Student: The target is a hemerythrin-like domain-containing protein from Pseudomonadota, and the binder is a nanobody.
Target sequence: MAMNKSHAPAAQKGVLGMLIDDHREAQRLFKEFKSAKDPARQEEIVRHACTALTAHTKIEEEHFYPFLRDADADAFGSLLDEATVEHASAKDLIAQLEAMKPADDLYEAHFTVLGEYTNHHIKEEEDELFPKVIDKAIDLRGLEKPMEDTRREAMSAKASA
Starting nanobody: QVQLQESGGGLVQAGGSLRLSCKASGITSNFYFATWYRQAPGKERELVALIVSGYGAGTVDSVKGRFTISRDNVQNTVYLEMNNLKPEDTAVYYCNAMFEGRFISYWGQGTQVTVSS

Folding the sequences together gives this model.
């Protein structure tokens, strides 16, 4: 069952809501790609998803995951280790896609693979990590600004490149 | 526990051929997605070939017609057949693979290919 951001307590709602919004945007892009027939539109969707996922993993690795590990390594360590390995796999897929064009025969297949990996990662976070953050009453409000700033910078850097 | 081991590299003269193998151990699932990369000294790792279950195989333009990727699920092995080798193909070749039902990619240790002029 996908997590509903409206159910998160005030101390976690801002950060978890931001992350869940990223998750829903990624899922929307994967769904939209399935019906996109125009190569220019396909490339636009893929590049948008790759940029968004890159920014998403960056805010998690630079802010969210370290904060959780510092707060309670025993409670979160295993989940964060697994998430970090999954991020590394997603980064490999993203780099491969960025070197490809829609005309490549495996372009659609490759984006489908990224989608499957992303959905699995989303499910692990929303079903296991986020509920544990709420259960442990971890106050995330101090992360809202730094995470917003990092996301904005990462989205801008990708657009300039 | 899952390990990928590349083999088949070595020294070959320009115009020669090699077949690289990437054998998986510690897993019972079939390959879902596998790629070959290469990295020459001082350069970034670059994609060379890929194969996706149910979709097929492909290569980058610089090796098209010379390199072929394939797989054998019975032997848990992905191959890279390299023909008409050129000095610019000199690099460490790595396989990266994902397996059905697993959501983590694995890397091998690499195998050196050296093409002399």
Every structure and every binding effect discussed here is a computed estimate, which only experiments could confirm. The first substitution is Phe33Leu in CDR1, counting straight along the chain. How does it do?

Tutor: It scores above the starting design, so Leu33 is carried forward. In the model, Phe33 packs against the target's Leu93, Gln96 and His110. Leu33 touches the same three residues plus Val113, but only lightly. Fewer firm contacts don't explain a gain. Perhaps the smaller side chain simply sits there with less crowding.

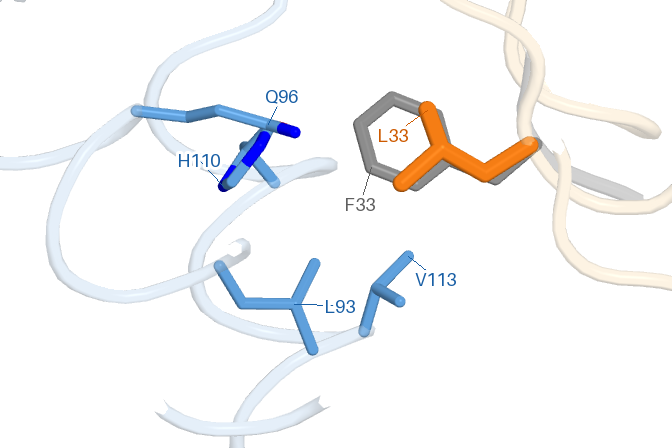
Close-up of Phe33Leu, with the old side chain in gray, the new one in orange and the target's Leu93, Gln96, His110 and Val113 in blue. In every panel, a dashed line is a polar contact in that particular model; the text counts only contacts that most of the models share.

Student: Next is Val52Ile in CDR2, made on that design. Does one extra carbon matter?

Tutor: The predicted effect is positive, and Ile52 joins the best design so far. Val52 only grazes the target's Leu106 and Val113, whereas Ile52 packs firmly on Leu106, Ala109 and His110. The likely reason is size: a slightly larger hydrophobic side chain covers more of this largely nonpolar patch. Elsewhere, the binder's Thr35 gains a hydrogen bond to the target's Gln96.

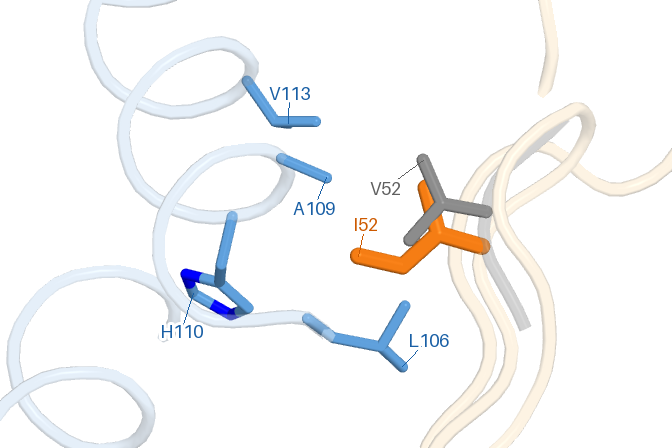
Close-up of Val52Ile beside the target's Leu106, Ala109, His110 and Val113.

Student: Now three substitutions in CDR3 together: Phe103His, Ile104Met and Ser105Phe. What happens?

Tutor: This variant scores far below the best design so far, which stays unchanged. Before the edits, Phe103 packs on the target's Tyr117 and His120, and its backbone hydrogen-bonds to Ser89. Ile104 packs on Val85. Ser105 packs on Ser89, shares a backbone hydrogen bond with it, and hydrogen-bonds to Asp92. Afterwards the model can't settle on how the binder sits, so no new contacts can be trusted. One possible factor is that Phe105 can't replace serine's hydrogen bond to Asp92, but the three changes can't be separated.

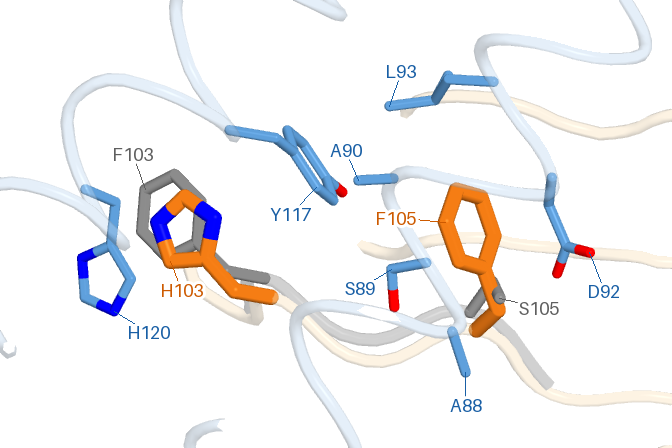
Close-up of Phe103His and Ser105Phe, with the variant laid onto the earlier design's pose, near the target's Ala88, Ser89, Ala90, Asp92, Leu93, Tyr117 and His120.

Student: What about Leu33Arg, Leu50Met and Ile52Val, which span CDR1 and CDR2?

Tutor: The predicted effect is strongly negative, and none of the three is kept. In the best design so far, Leu33 packs on the target's Val113, Leu50 on Leu106 and His110, and Ile52 on Leu106, Ala109 and His110. The variant has no reliable placement on the target. Arg33 would bring a positive charge to a spot where leucine meets valine, which may hurt, but the blame can't be assigned to one change.

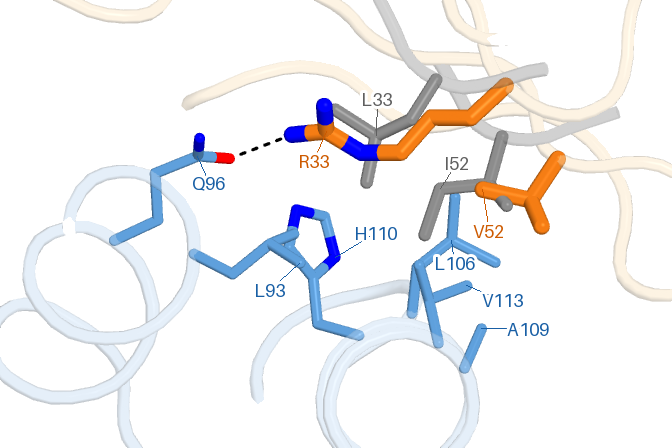
Close-up of Ile52Val and Leu33Arg near the target's Leu93, Gln96, Leu106, Ala109, His110 and Val113.

Student: Then Thr35Ser in CDR1, Tyr55Phe in CDR2 and Phe103Val in CDR3. Each looks fairly conservative. Is the trio tolerated?

Tutor: No, it falls far below the best design so far. Thr35 hydrogen-bonds to the target's Gln96, Tyr55 packs on Ala109, and Phe103 packs on Tyr117 and His120 as well as making its backbone bond to Ser89. With the trio in place, the predicted binding arrangement becomes uncertain. Valine lacks the aromatic ring that Phe103 offers Tyr117 and His120, which could contribute, though nothing here isolates it.

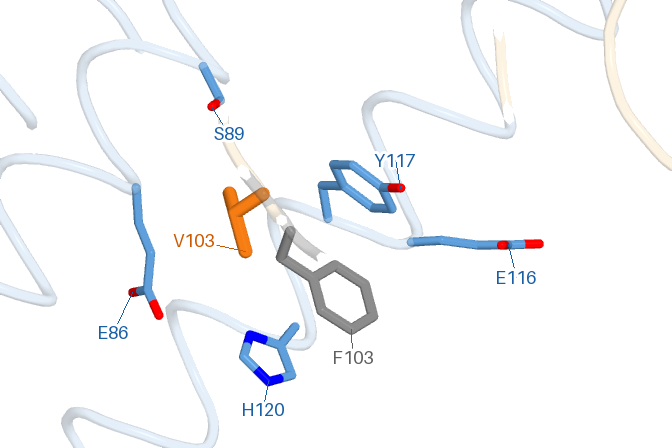
Close-up of Phe103Val near the target's Glu86, Ser89, Glu116, Tyr117 and His120.

Student: Here is a single substitution in CDR3: Ile104Leu. The two side chains have the same number of atoms. Does it pass?

Tutor: It scores far below, so Ile104 stays for now. Ile104 packs on the target's Val85, and with Leu104 the model loses its confident view of the interface. Hydrophobicity barely changes, so the difference in branching may matter. The contacts alone don't show why the drop is so large.

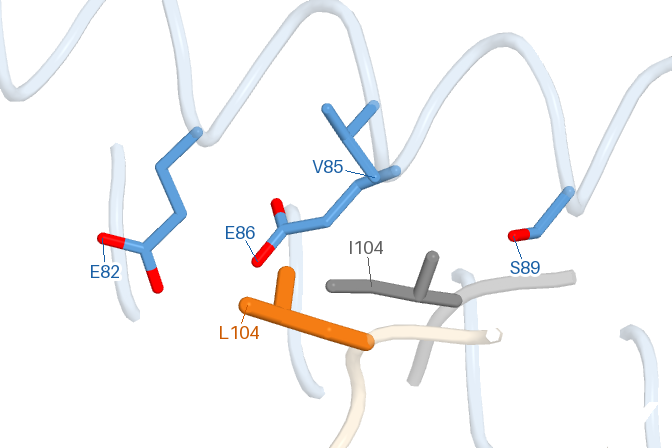
Close-up of Ile104Leu near the target's Glu82, Val85, Glu86 and Ser89.

Student: And Ile52Asn in CDR2, with Arg102Trp and Ile104Thr in CDR3?

Tutor: Another large drop, and the best design so far is untouched. Ile52 packs on the target's Leu106, Ala109 and His110, Arg102 uses its backbone to hydrogen-bond with Tyr117, and Ile104 packs on Val85. None of these can be placed dependably in the variant. Polar Asn52 looks a poor match for Leu106 and Ala109, but that is only a suspicion while three changes arrive together.

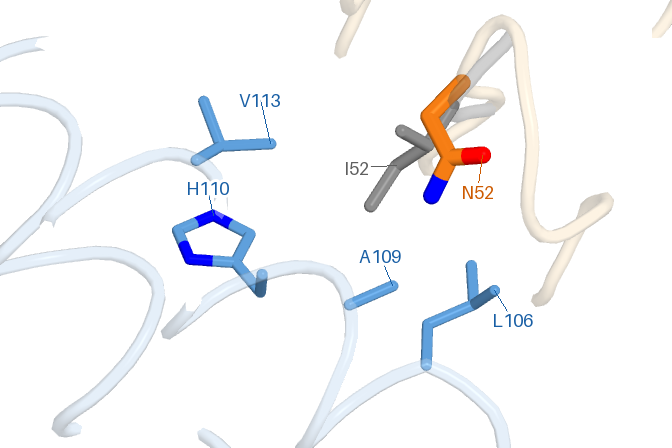
Close-up of Ile52Asn, with the variant laid onto the earlier design's pose, near the target's Leu106, Ala109, His110 and Val113.

Student: The next variant combines Tyr32Val in CDR1, Gly56Lys in CDR2 and Phe103Arg in CDR3. Where does it land?

Tutor: Far below the best design so far. Tyr32 packs on the target's Val113 and Tyr117 and hydrogen-bonds to Glu116. Gly56 merely brushes Leu106, while Phe103 packs on Tyr117 and His120. The prediction for the variant offers no trustworthy interface. Val32 can't hydrogen-bond to Glu116 through its side chain, which is one plausible cost among several.

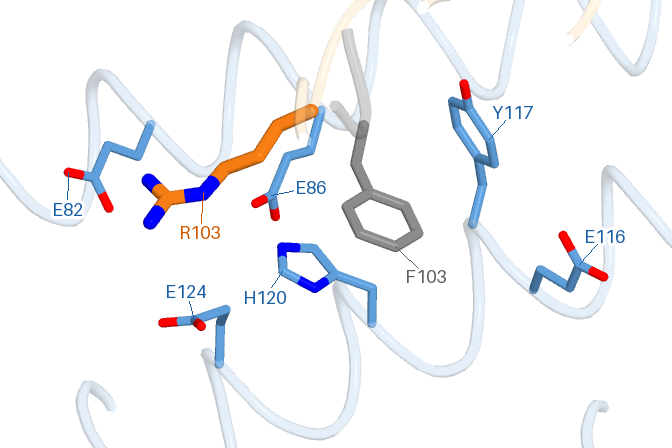
Close-up of Phe103Arg, with the variant laid onto the earlier design's pose, near the target's Glu82, Glu86, Glu116, Tyr117, His120 and Glu124.

Student: Ser105Arg, in CDR3, comes alone. Could a positive charge suit the area around Asp92?

Tutor: The predicted effect is strongly negative, so Ser105 remains. Arg105 keeps the backbone hydrogen bond to the target's Ser89 and packs on Ser89, Asp92 and Leu93, but serine's hydrogen bond to Asp92 is gone. Other binder contacts vanish too: Tyr32 on Tyr117, Thr35 to Gln96, and Asn96 to Asp92. Arginine's bulk probably disturbs a closely fitted region, and its charge doesn't make up for that.

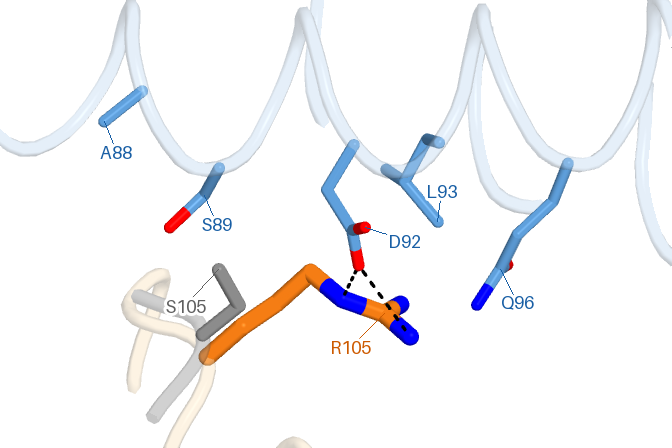
Close-up of Ser105Arg near the target's Ala88, Ser89, Asp92, Leu93 and Gln96.

Student: What does Phe99Arg do, also in CDR3?

Tutor: It scores far below. Phe99 has only a slight touch on the target's Tyr117, and Arg99 has no lasting contact at all. The binder gains a Lys64 salt bridge with Asp105, packing of Leu50 on Met100, and an Ile104 backbone hydrogen bond to Ser89. It loses Tyr32's packing on Tyr117, Asn96's hydrogen bond to Asp92 and Arg102's backbone bond to Tyr117. So little direct contact can't account for the drop; Phe99 may instead help hold the binder's own loop in shape.

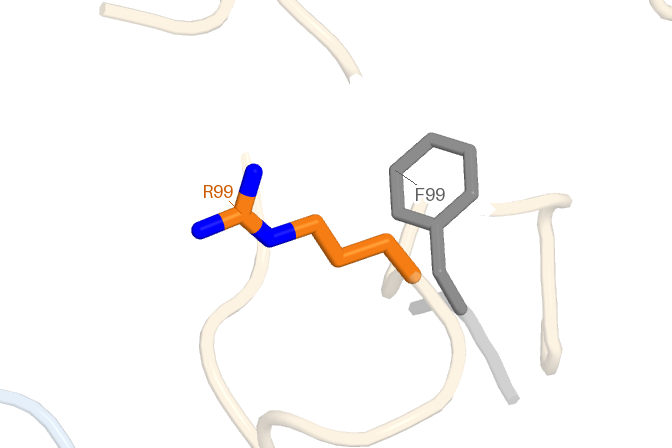
Close-up of Phe99Arg, where no target residue is close enough to be drawn.

Student: Now Leu33Asp in CDR1, plus Gly56Lys and Gly58Phe in CDR2. Is this one kept?

Tutor: It isn't; the score is far below the best design so far. Leu33 packs on the target's Val113, and both glycines just skim Leu106. After the changes, the binder's position on the target is unclear. A negative charge at position 33 seems ill suited to a valine neighbor, though the two bulky glycine replacements could be equally to blame.

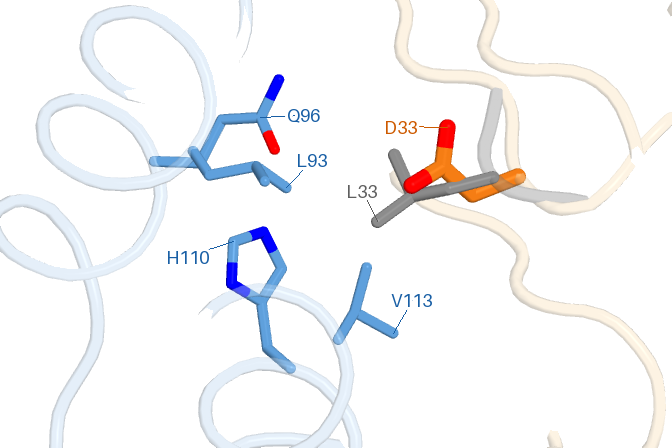
Close-up of Leu33Asp, with the variant laid onto the earlier design's pose, near the target's Leu93, Gln96, His110 and Val113.

Student: Tyr55His in CDR2 joins Phe103Leu and Ile104Leu in CDR3. What is the verdict?

Tutor: Strongly negative again. The contacts at stake are Tyr55 on the target's Ala109, Phe103 on Tyr117 and His120 with its backbone bond to Ser89, and Ile104 on Val85. No dependable interface survives in the prediction. Ile104Leu already scores far below by itself, so this variant says little about His55 or Leu103.

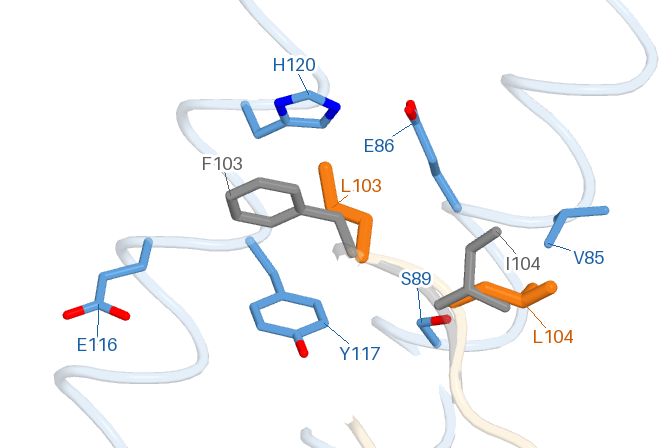
Close-up of Phe103Leu and Ile104Leu, with the variant laid onto the earlier design's pose, near the target's Val85, Glu86, Ser89, Glu116, Tyr117 and His120.

Student: Tyr32Met, in CDR1, is on its own. Can methionine stand in for tyrosine?

Tutor: Not by this prediction, which puts it far below. Met32 still packs on the target's Tyr117, but the packing on Val113 and the hydrogen bond to Glu116 disappear. Leu47 gains packing on Gln96, while Phe103's backbone bond to Ser89 is lost. The likeliest cost is leaving Glu116 without a polar partner.

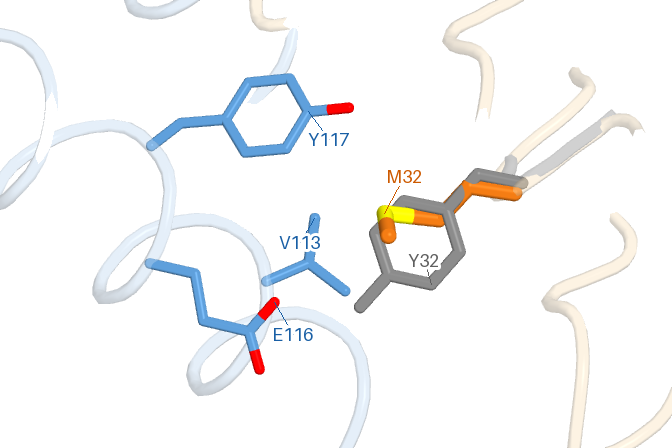
Close-up of Tyr32Met near the target's Val113, Glu116 and Tyr117.

Student: Next, Tyr32Arg in CDR1, Tyr55Glu in CDR2 and Ile104Ala in CDR3, all at once. How does that trio compare?

Tutor: It scores above the best design so far, and all three are carried forward. Arg32 gives up tyrosine's packing but forms a salt bridge with the target's Glu116, a natural pairing of opposite charges. Glu55 still packs on Ala109, and Ala104 only lightly meets Val85, Ser89 and Tyr117. Leu50 gains packing on Met100, while the backbone bonds from Phe103 and Ser105 to Ser89 are lost. The gain belongs to the trio, since no variant separates its members.

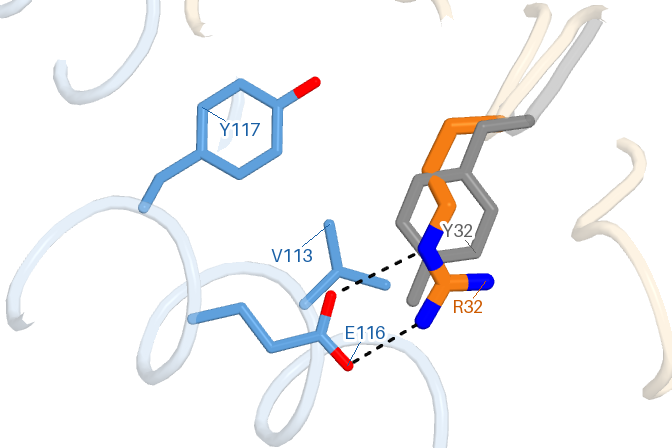
Close-up of Tyr32Arg near the target's Val113, Glu116 and Tyr117.

Student: On top of that comes Leu50Arg in CDR2. Does it help?

Tutor: The predicted effect is strongly negative, so Leu50 stays. Arg50 packs on the target's Met100 and Leu106 and gains a salt bridge with Asp104, but it loses His110. Thr35's hydrogen bond to Gln96 and Leu47's packing on Ala99 go as well. Placing a charge among hydrophobic neighbors probably costs more than the new salt bridge returns.

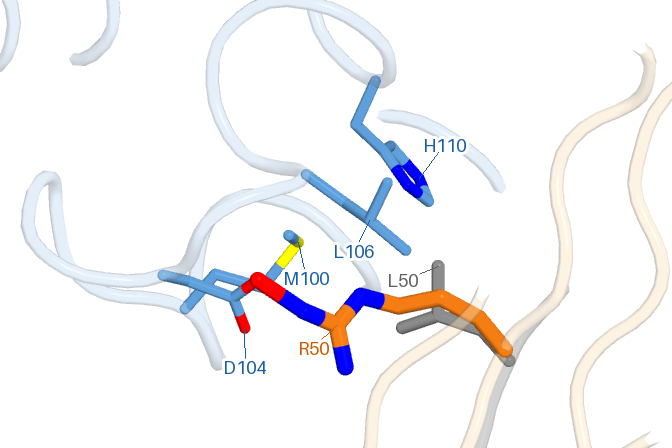
Close-up of Leu50Arg near the target's Met100, Asp104, Leu106 and His110.

Student: So which design finishes on top?

Tutor: The one carrying Tyr32Arg, Phe33Leu, Val52Ile, Tyr55Glu and Ile104Ala. It scores far above the starting design, and its modelled interface is confident.
Final nanobody: QVQLQESGGGLVQAGGSLRLSCKASGITSNFRLATWYRQAPGKERELVALIISGEGAGTVDSVKGRFTISRDNVQNTVYLEMNNLKPEDTAVYYCNAMFEGRFASYWGQGTQVTVSS

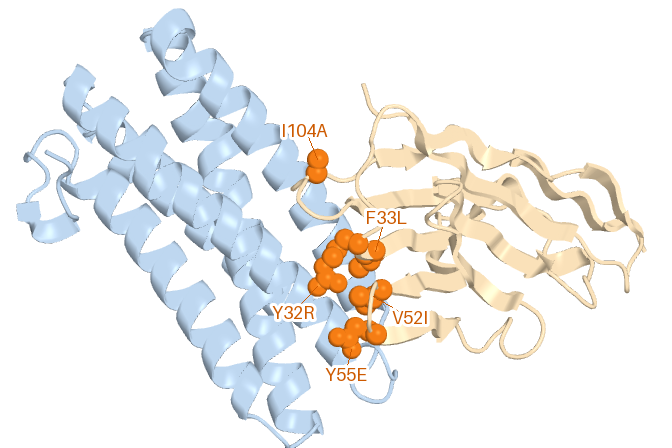
The whole final complex, with the target in pale blue, the binder in pale orange and the side chains that differ from the start as orange spheres.

Student: What does this target want from a binder, then?

Tutor: The predictions favor hydrophobic side chains of the right size in CDR1 and CDR2. Leu33 faces His110 and Val113, while Leu50 and Ile52 cover Leu106 and His110, with Met100 and Ala109 alongside. Avoid arginine at 50, which fails alone. Charge at 33 appears only in failing groups, so that warning is softer.

Position 32 should offer Glu116 a polar or positive partner: tyrosine and arginine both appear in favored designs, while methionine fails alone. In CDR3, keep Ser105, which is small and hydrogen-bonds to Asp92, and keep Phe99. Arginine fails alone at both.

Position 104 is subtler: leucine fails alone, yet alanine is accepted within the winning trio. Glu55 is accepted in that same trio, so its own value is unknown. Phe103 packs on Tyr117 and His120 and looks worth keeping, but its replacements were only ever tested in groups, so that advice is tentative.